# Side-chain swaps in a nanobody against a twitching motility protein

A phenylalanine, next to another and close to several acidic residues, marked the largely helical site on the target, a twitching motility protein from Formicidae (possibly a single domain). All structures and changes in binding were computed, and none was measured.

Target: MSKEIETKIVVSAELRKLLIEQSTAIATLKRVLINFKKLPKTNQTLPKITGRLTNLEDQWKTCQALHVRILQTVTAEEEKTIPYLVEEEFFTAEDAYLEAADYIRDEIG

Starting nanobody: QVQLQESGGGLVQAGGSLRLSCAASGSISSTYLMTWYRQAPGKQREWVATMLSNGSTNYASSVEGRFTLSRDNAKNTVYLQMNSLKPEDTAVYYCNLQQRRGKYWGQGTQVTVSS

Modelled complex:
């Protein structure tokens, strides 16, 4: 009777929770620009544009903090194998943040 | 291709100070993260501090208030100022640079704090 070889990456409970939280935070971050573009021009007043930009900045700070906690938590083996780091999801999120920030700030000026 | 050159390690008495440098050369992005890790014999690698691309800094609770990150953008160099050193800070310190499509490690520099 042969033993089944486990092929799944084993991650700690803390790292799994952080990865789930970061996935949610990144998704929320990516929705900010989408939702801003759905705002009718009559609703693009300075207070509303500024409010959306503040929300964007807060969401980005959340993503940054979670990324640092992930770096604090990963082992050397996990660093080389978990998709979040291998696929560079933090830098993809940074691209989304910069695009959103540039777009929303341009609507002020 | 990025190369990292660590320097500044050595032997110091408890209470002393050292400044580690991590100089990056090669194809360095305008946005990168620089992280210091340390590893003592027989222990897991420990995250020490990260400087985010916007310059903000984050520290492990064990070193906060004693260690300070700074950056010289002209030299693509990040510094770790280590004050009030304790014997438990003894480790090989590694710098790590992360940028889009690249993750790079230095060779490590030994820090030894004697009592």
């Amino acid at each position: 009777m042969s033993k089944e070889i486990e092929t799944k990456i084993v991650v700690s409970a803390e790292l799994r929770k952080l990865l789930i939280e970061q996935s949610t935070a990144i998704a929320t971050l990516k929705r900010v620009l989408i939702n801003f573009k759905k705002l009718p021009k009559t609703n693009q007043t300075l207070p509303k544009i500024t409010g959306r930009l503040t929300n964007l900045e807060d969401q980005w700070k959340t993503c940054q903090a979670l990324h640092v906690r992930i770096l604090q938590t990963v082992t050397a083996e996990e660093e080389k194998t978990i998709p979040y780091l291998v696929e560079e999801e933090f830098f993809t999120a940074e691209d989304a943040y910069l695009e959103a920030a540039d777009y929303i700030r341009d609507e002020i000026g | 291709q990025v190369q990292l050159q660590e320097s500044g390690g050595g032997l110091v008495q408890a209470g002393g100070s050292l400044r580690l440098s991590c100089a990056a050369s090669g194809s360095i992005s305008s946005t990168y993260l620089m992280t210091w890790y340390r590893q003592a014999p027989g222990k897991q690698r420990e995250w020490v501090a990260t400087m985010l691309s916007n310059g903000s800094t984050n520290y492990a609770s064990s070193v906060e208030g004693r260690f300070t990150l700074s950056r010289d953008n002209a030299k693509n160099t990040v510094y770790l100022q280590m004050n009030s050193l304790k014997p438990e800070d003894t480790a090989v310190y590694y710098c790590n640079l992360q940028q889009r499509r690249g993750k790079y490690w230095g060779q490590g520099t030994q820090v030894t704090v004697s009592s």

Numbering was sequential along each chain rather than by antibody convention. Every swap was made in the binder's best design so far, the incumbent, and was carried forward only if the variant was predicted to bind better.

## L33F, L52R and Q99R

L33 in CDR1 lay against target F90 and F91, L52 in CDR2 against Q64 and V68, and Q99 in CDR3 grazed E88 and F91. Relative to the incumbent, the variant was predicted to bind far worse. F33 reached target H67, V68, L71 and F90 but left F91, while R52 kept only V68. Burying a charge beside hydrophobic residues may have been costly.

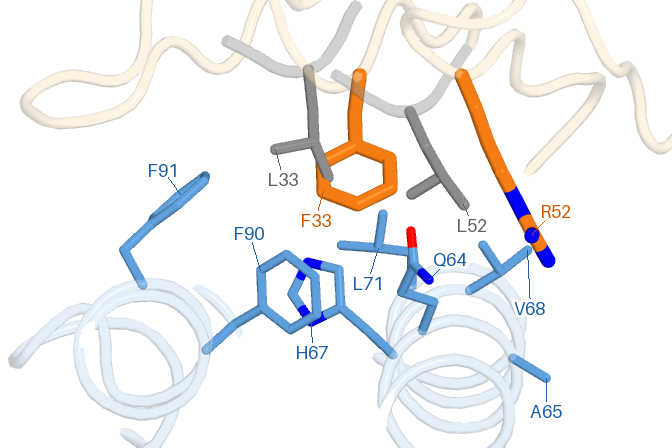
L33F and L52R near target V68, F90 and F91, with old side chains gray, new ones orange and target residues blue. These views use one predicted model apiece and draw its polar contacts as dashes; some don't hold up in repeat predictions, and the text doesn't count them.

## N54G, N58T and G102S

In CDR2, N54 brushed target Q64 and N58 rested on V68; G102 in CDR3 skimmed E88. The variant's modelled engagement with the target faded. G54 had no stable contact, while T58 and S102 kept their predecessors' partners. These small differences did not explain the decline.

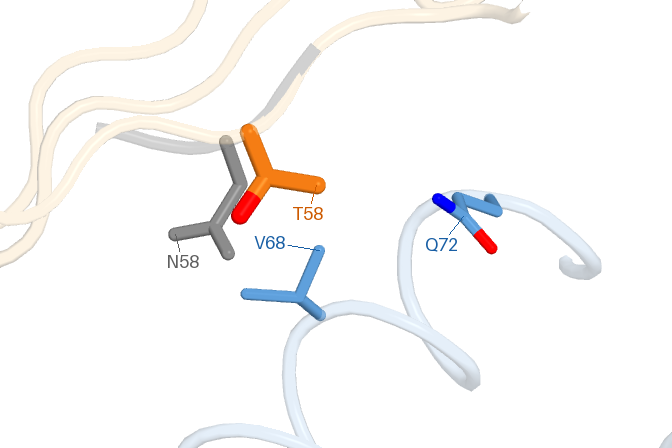
N58T beside target V68 and Q72.

## L52N, Q98K and R100V

L52 covered target Q64 and V68, and Q98 in CDR3 touched F91. R100 lay against F91, hydrogen-bonded to its backbone and formed a salt bridge with D95. In comparison to the incumbent, this binder showed a large predicted loss of affinity. It could not be placed reliably, perhaps because valine lacked arginine's reach and charge, and asparagine offered little hydrophobic surface.

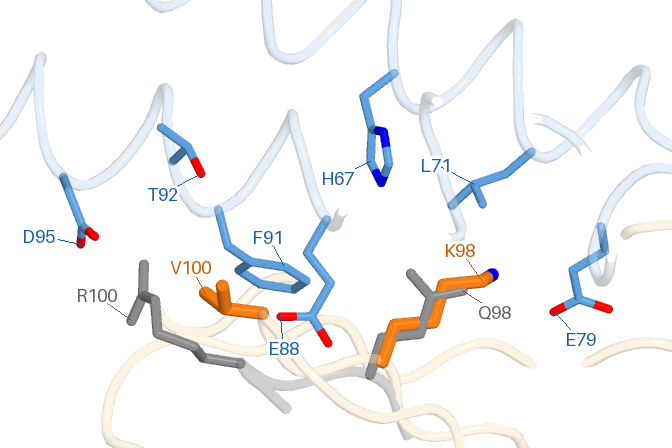
R100V and Q98K laid onto the earlier pose, near target F91 and D95.

## S53G, G102N and K103E

S53 in CDR2 hydrogen-bonded to target E94, G102 grazed E88, and K103 in CDR3 formed a salt bridge with E79. Versus the incumbent, the variant was predicted to bind much worse. No dependable pose emerged. Reversing the charge opposite target E79 plausibly turned attraction into repulsion, although that swap was not isolated.

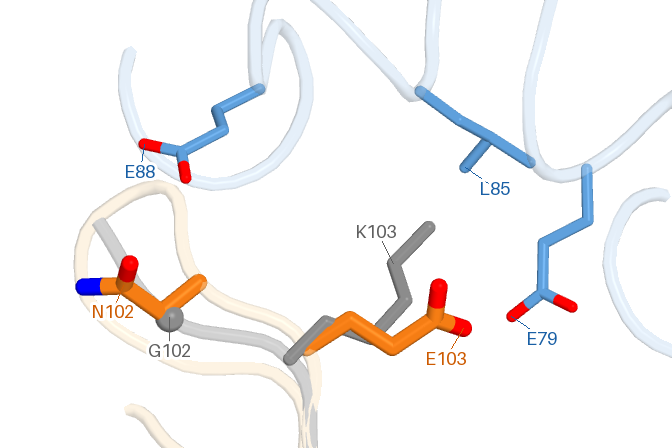
K103E and G102N laid onto the earlier pose, near target E79 and E88.

## Q98V and R100L

Q98 and R100 both touched target F91, and R100 also paired with D95. Relative to the incumbent, these swaps were expected to weaken binding sharply. The binder's placement became uncertain. Aliphatic side chains could in principle cover a phenyl ring, but could not replace arginine's hydrogen bond or salt bridge.

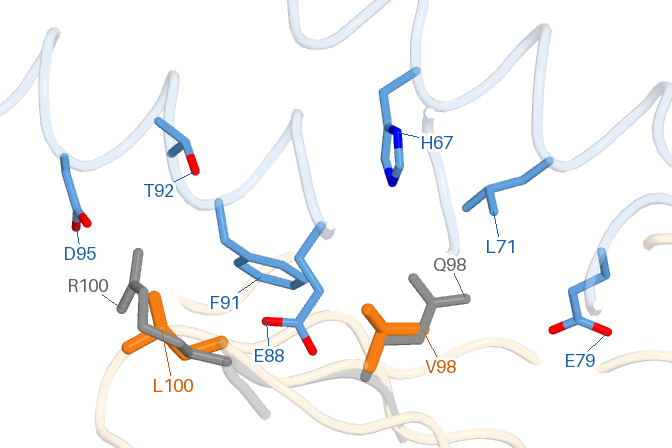
R100L and Q98V laid onto the earlier pose, near target F91 and D95.

## L33I and N54D

L33 sat against target F90 and F91, whereas N54 only brushed Q64. The variant's predicted engagement intensified, and it became the incumbent. I33 retained both phenylalanines, and D54 hydrogen-bonded to target Q64. Framework Y37 gained a hydrogen bond to the backbone of target L71, while R45 lost its salt bridge with target E79. Aspartate may have suited the nearby positive charge of target K61, but neither swap could be credited alone.

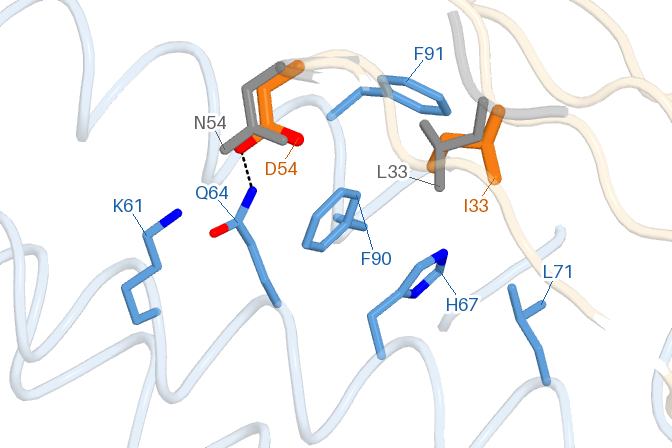
L33I and N54D near target K61, Q64, F90 and F91.

## N58D and R100Y

N58 rested on target V68, and R100, still on F91, now formed salt bridges with both E94 and D95. The binder carrying these swaps showed a steep predicted drop in affinity against the incumbent. Its pose shifted: Y100 met target L98 and bonded to E94 through backbone, D58 hardly touched V68 or Q72, and I33 left F91. Removing the positive charge may have released CDR3 from its anchorage.

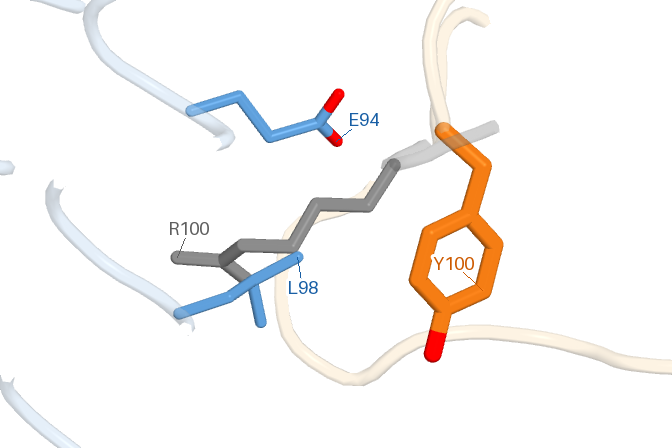
R100Y near target E94 and L98, with the old binder laid onto the new pose.

## I33L and T50V

I33 contacted target F90 and F91, and T50 in CDR2 skimmed V68 and L71. Versus the incumbent, the variant was expected to bind worse. L33 kept both rings and V50 settled on V68, but polar contacts were reshuffled, with Y37 losing target L71 and R100 losing target E94. The added hydrophobic contact apparently did not compensate.

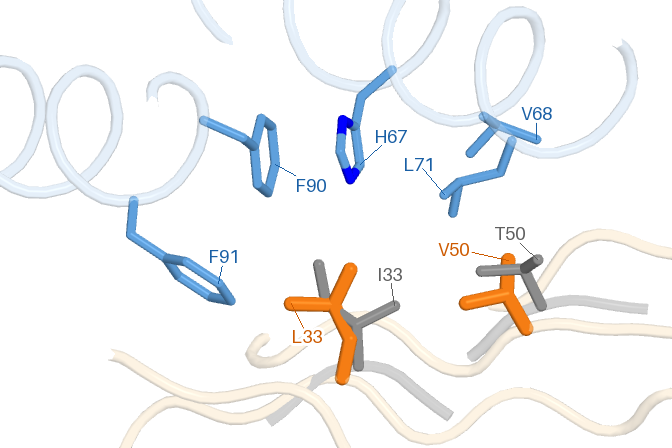
I33L and T50V near target V68, F90 and F91.

## T35V, L52M and R101K

T35 in CDR1 grazed target L71, L52 covered Q64 and V68, and the backbone of R101 in CDR3 bonded to E88. Relative to the incumbent, the variant was predicted to bind less well. V35 and K101 preserved those contacts, and M52 added target F90. The decline had no clear local cause, although R100 again lost target E94.

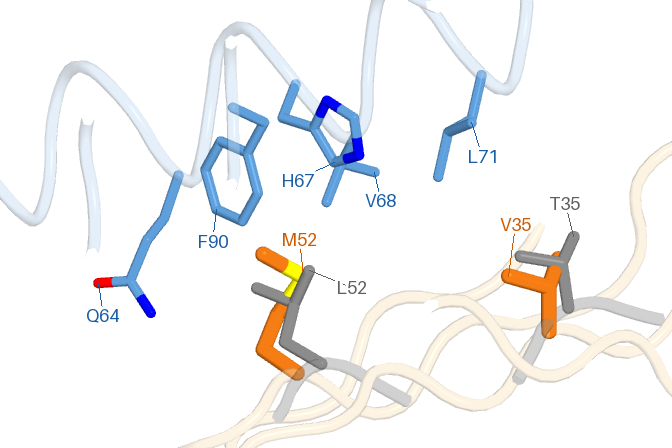
L52M and T35V near target V68, L71 and F90.

## Q98F, R101N and K103D

Q98 touched target F91 and now hydrogen-bonded to H67, R101 bonded to E88, and K103 paired with E79. The variant's modelled engagement fell away sharply. In a shifted pose, F98 lay against target H67, F90 and F91, while I33 lost both phenylalanines and N101 and D103 found no lasting partner. The new ring may have displaced I33, and aspartate was probably unwelcome near target E79.

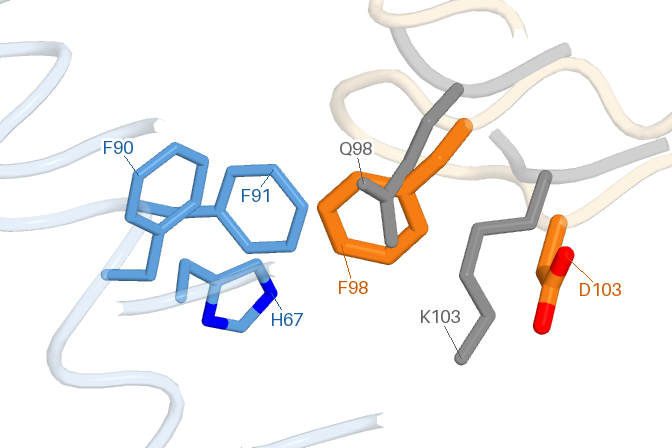
Q98F and K103D with target H67, F90 and F91, the old binder laid onto the new pose.

## L52I and R100H

L52 lay on target Q64 and V68, while R100 linked F91, E94 and D95. In comparison to the incumbent, this binder showed a large computed loss of affinity. I52 kept leucine's partners. H100 hydrogen-bonded to target D95 and, through backbone, to E94, and touched L98, but both it and I33 left F91. Shorter and mostly neutral, histidine seemed a poor substitute for arginine.

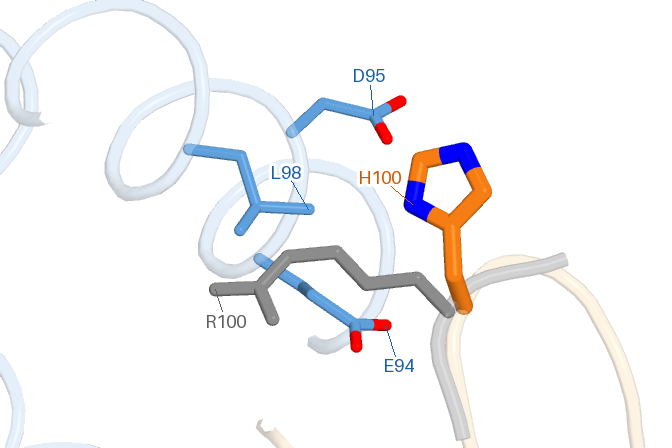
R100H near target E94, D95 and L98, with the old binder laid onto the new pose.

## N96S, R100Y and R101S

N96 brushed target E79, R100 held F91 and its acidic neighbours, and R101 bonded to E88. Versus the incumbent, the variant was predicted to bind worse. S96 and S101 made no stable contact, and Y100 only grazed target E88 and F91. The lost salt bridges were a likely cause, though the contacts left unclear why this decline was milder than with the earlier R100Y variant.

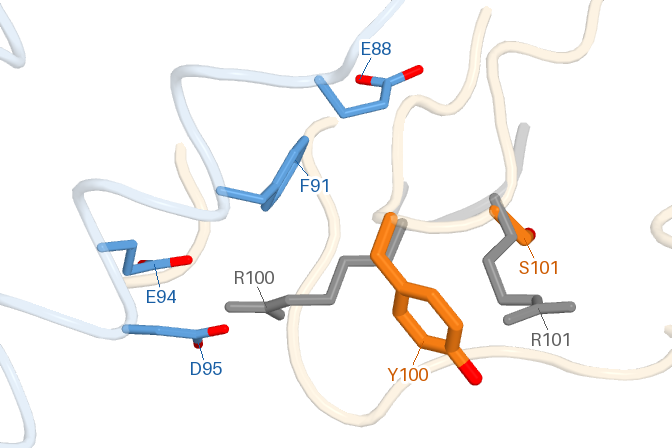
R100Y and R101S near target E88, F91, E94 and D95.

## S53N and R100G

S53 by now only skimmed target F91 and E94, whereas R100 engaged both, along with D95. Relative to the incumbent, the variant was expected to bind far more weakly. No trustworthy pose was found. Glycine removed the whole arginine side chain and may also have loosened CDR3.

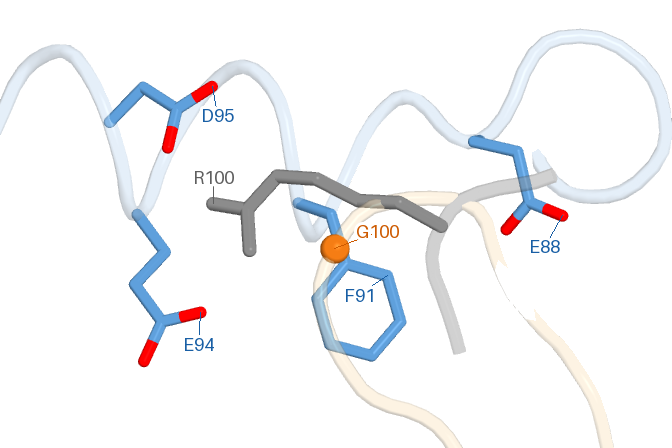
R100G near target F91, E94 and D95.

## S53I, R100G and G102P

S53 lightly touched target F91 and E94, R100 paired with E94 and D95, and the G102 backbone now hydrogen-bonded to E88. The variant's computed engagement faded greatly. Its position on the target was again unresolved. Besides the missing arginine, proline lacked a backbone NH and may have distorted the loop.

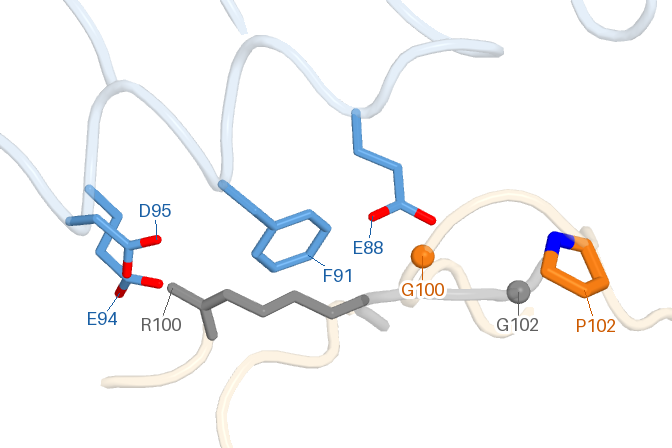
R100G and G102P laid onto the earlier pose, near target E88, F91 and D95.

## I33L and Q99Y

I33 rested on target F90 and F91, and Q99 grazed E88 and F91. Compared with the incumbent, this binder showed a large predicted fall in affinity. Both new residues kept the old partners, but Y37, Q98 and R100 lost their bonds to target L71, H67 and E94, respectively. The same losses in both I33L variants suggested that isoleucine seated the binder better, without explaining the size of this decline.

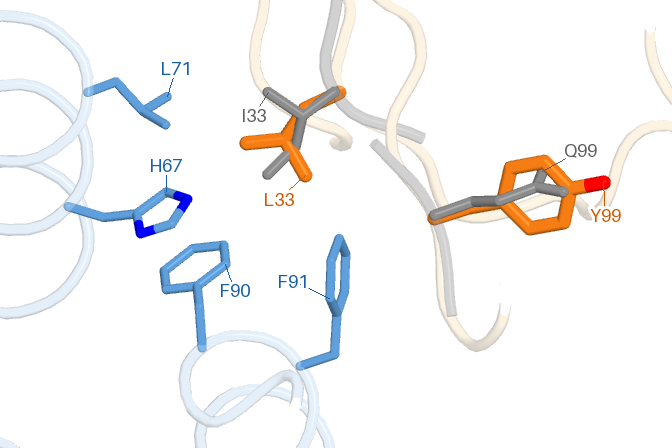
I33L and Q99Y near target H67, F90 and F91.

## D54G and Q98P

D54 hydrogen-bonded to target Q64, while Q98 bonded to H67 and touched F91. Versus the incumbent, the variant was expected to bind much worse. It could not be positioned with confidence. Neither replacement could supply a side-chain hydrogen bond, and proline may have strained the base of CDR3.

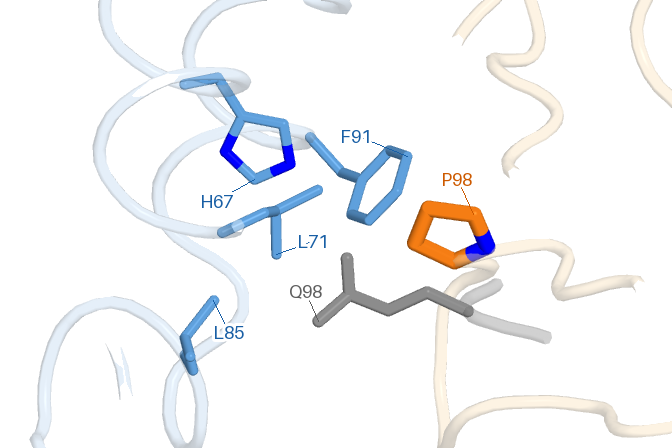
Q98P near target H67 and F91.

## T31I, Y32R and L52F

T31 and Y32 in CDR1 had no persistent target contact, and L52 covered target Q64 and V68. Relative to the incumbent, the variant was predicted to bind better, and it took over. I31 made no stable contact. R32 lay against target F91, hydrogen-bonded to its backbone and formed salt bridges with E94 and D95, while F52 spanned Q64, H67, V68 and F90. R100 gave up target E94 but gained a hydrogen bond to T92, and the Y37 and Q98 hydrogen bonds disappeared. Another arginine at the acidic patch and a broader hydrophobic face could each have helped.

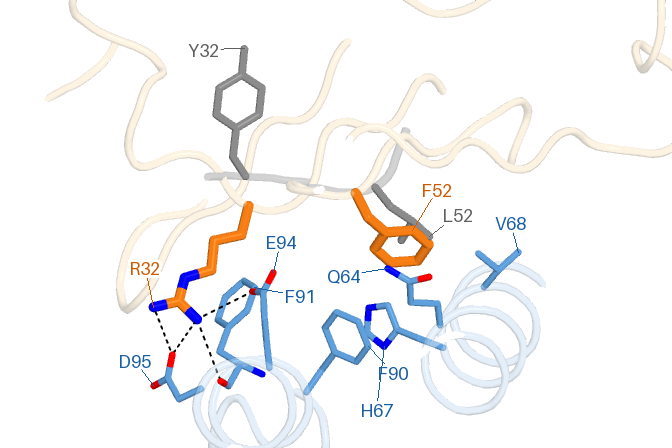
L52F and Y32R near target H67, V68, F90, F91, E94 and D95.

## The final design

This variant was the best overall, combining T31I, Y32R, L33I, L52F and N54D. It was predicted to bind far better than the starting nanobody, with a confidently modelled interface.

Final nanobody: QVQLQESGGGLVQAGGSLRLSCAASGSISSIRIMTWYRQAPGKQREWVATMFSDGSTNYASSVEGRFTLSRDNAKNTVYLQMNSLKPEDTAVYYCNLQQRRGKYWGQGTQVTVSS

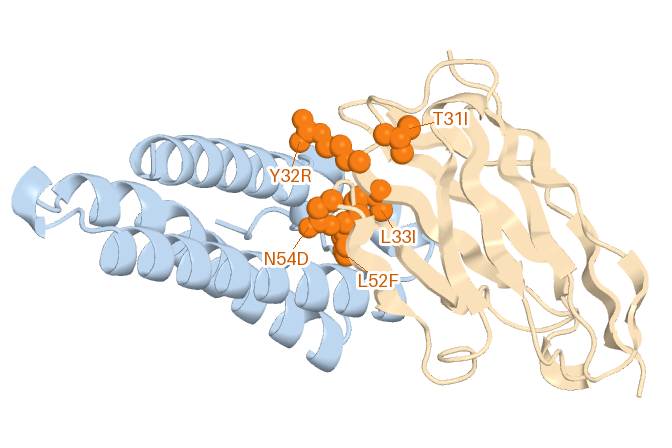
The final complex, with the target pale blue, the binder pale orange and side chains that differ from the start as orange spheres.

## What the predictions favored at this site

Target F91 was the hub, contacted by binder R32, I33, Q98 and R100. The predictions favored arginines at 32 and 100, long enough to lie against F91 and reach the acidic patch at E94 and D95. Beside them, they favored a branched aliphatic residue at 33, preferably isoleucine, and an aromatic ring at 52 over target H67, V68 and F90. Binder W47 and N58 also covered V68.

At the edges, the favored arrangement matched charges: binder D54 with target K61 and Q64, and binder R45 and K103 with target E79. The R101 backbone held target E88.

Every variant that replaced R100 or Q98, put an acid at 103 or placed proline in CDR3 was predicted to bind worse, as were those with arginine or asparagine at 52. Because swaps always came in groups, these preferences remained inferences.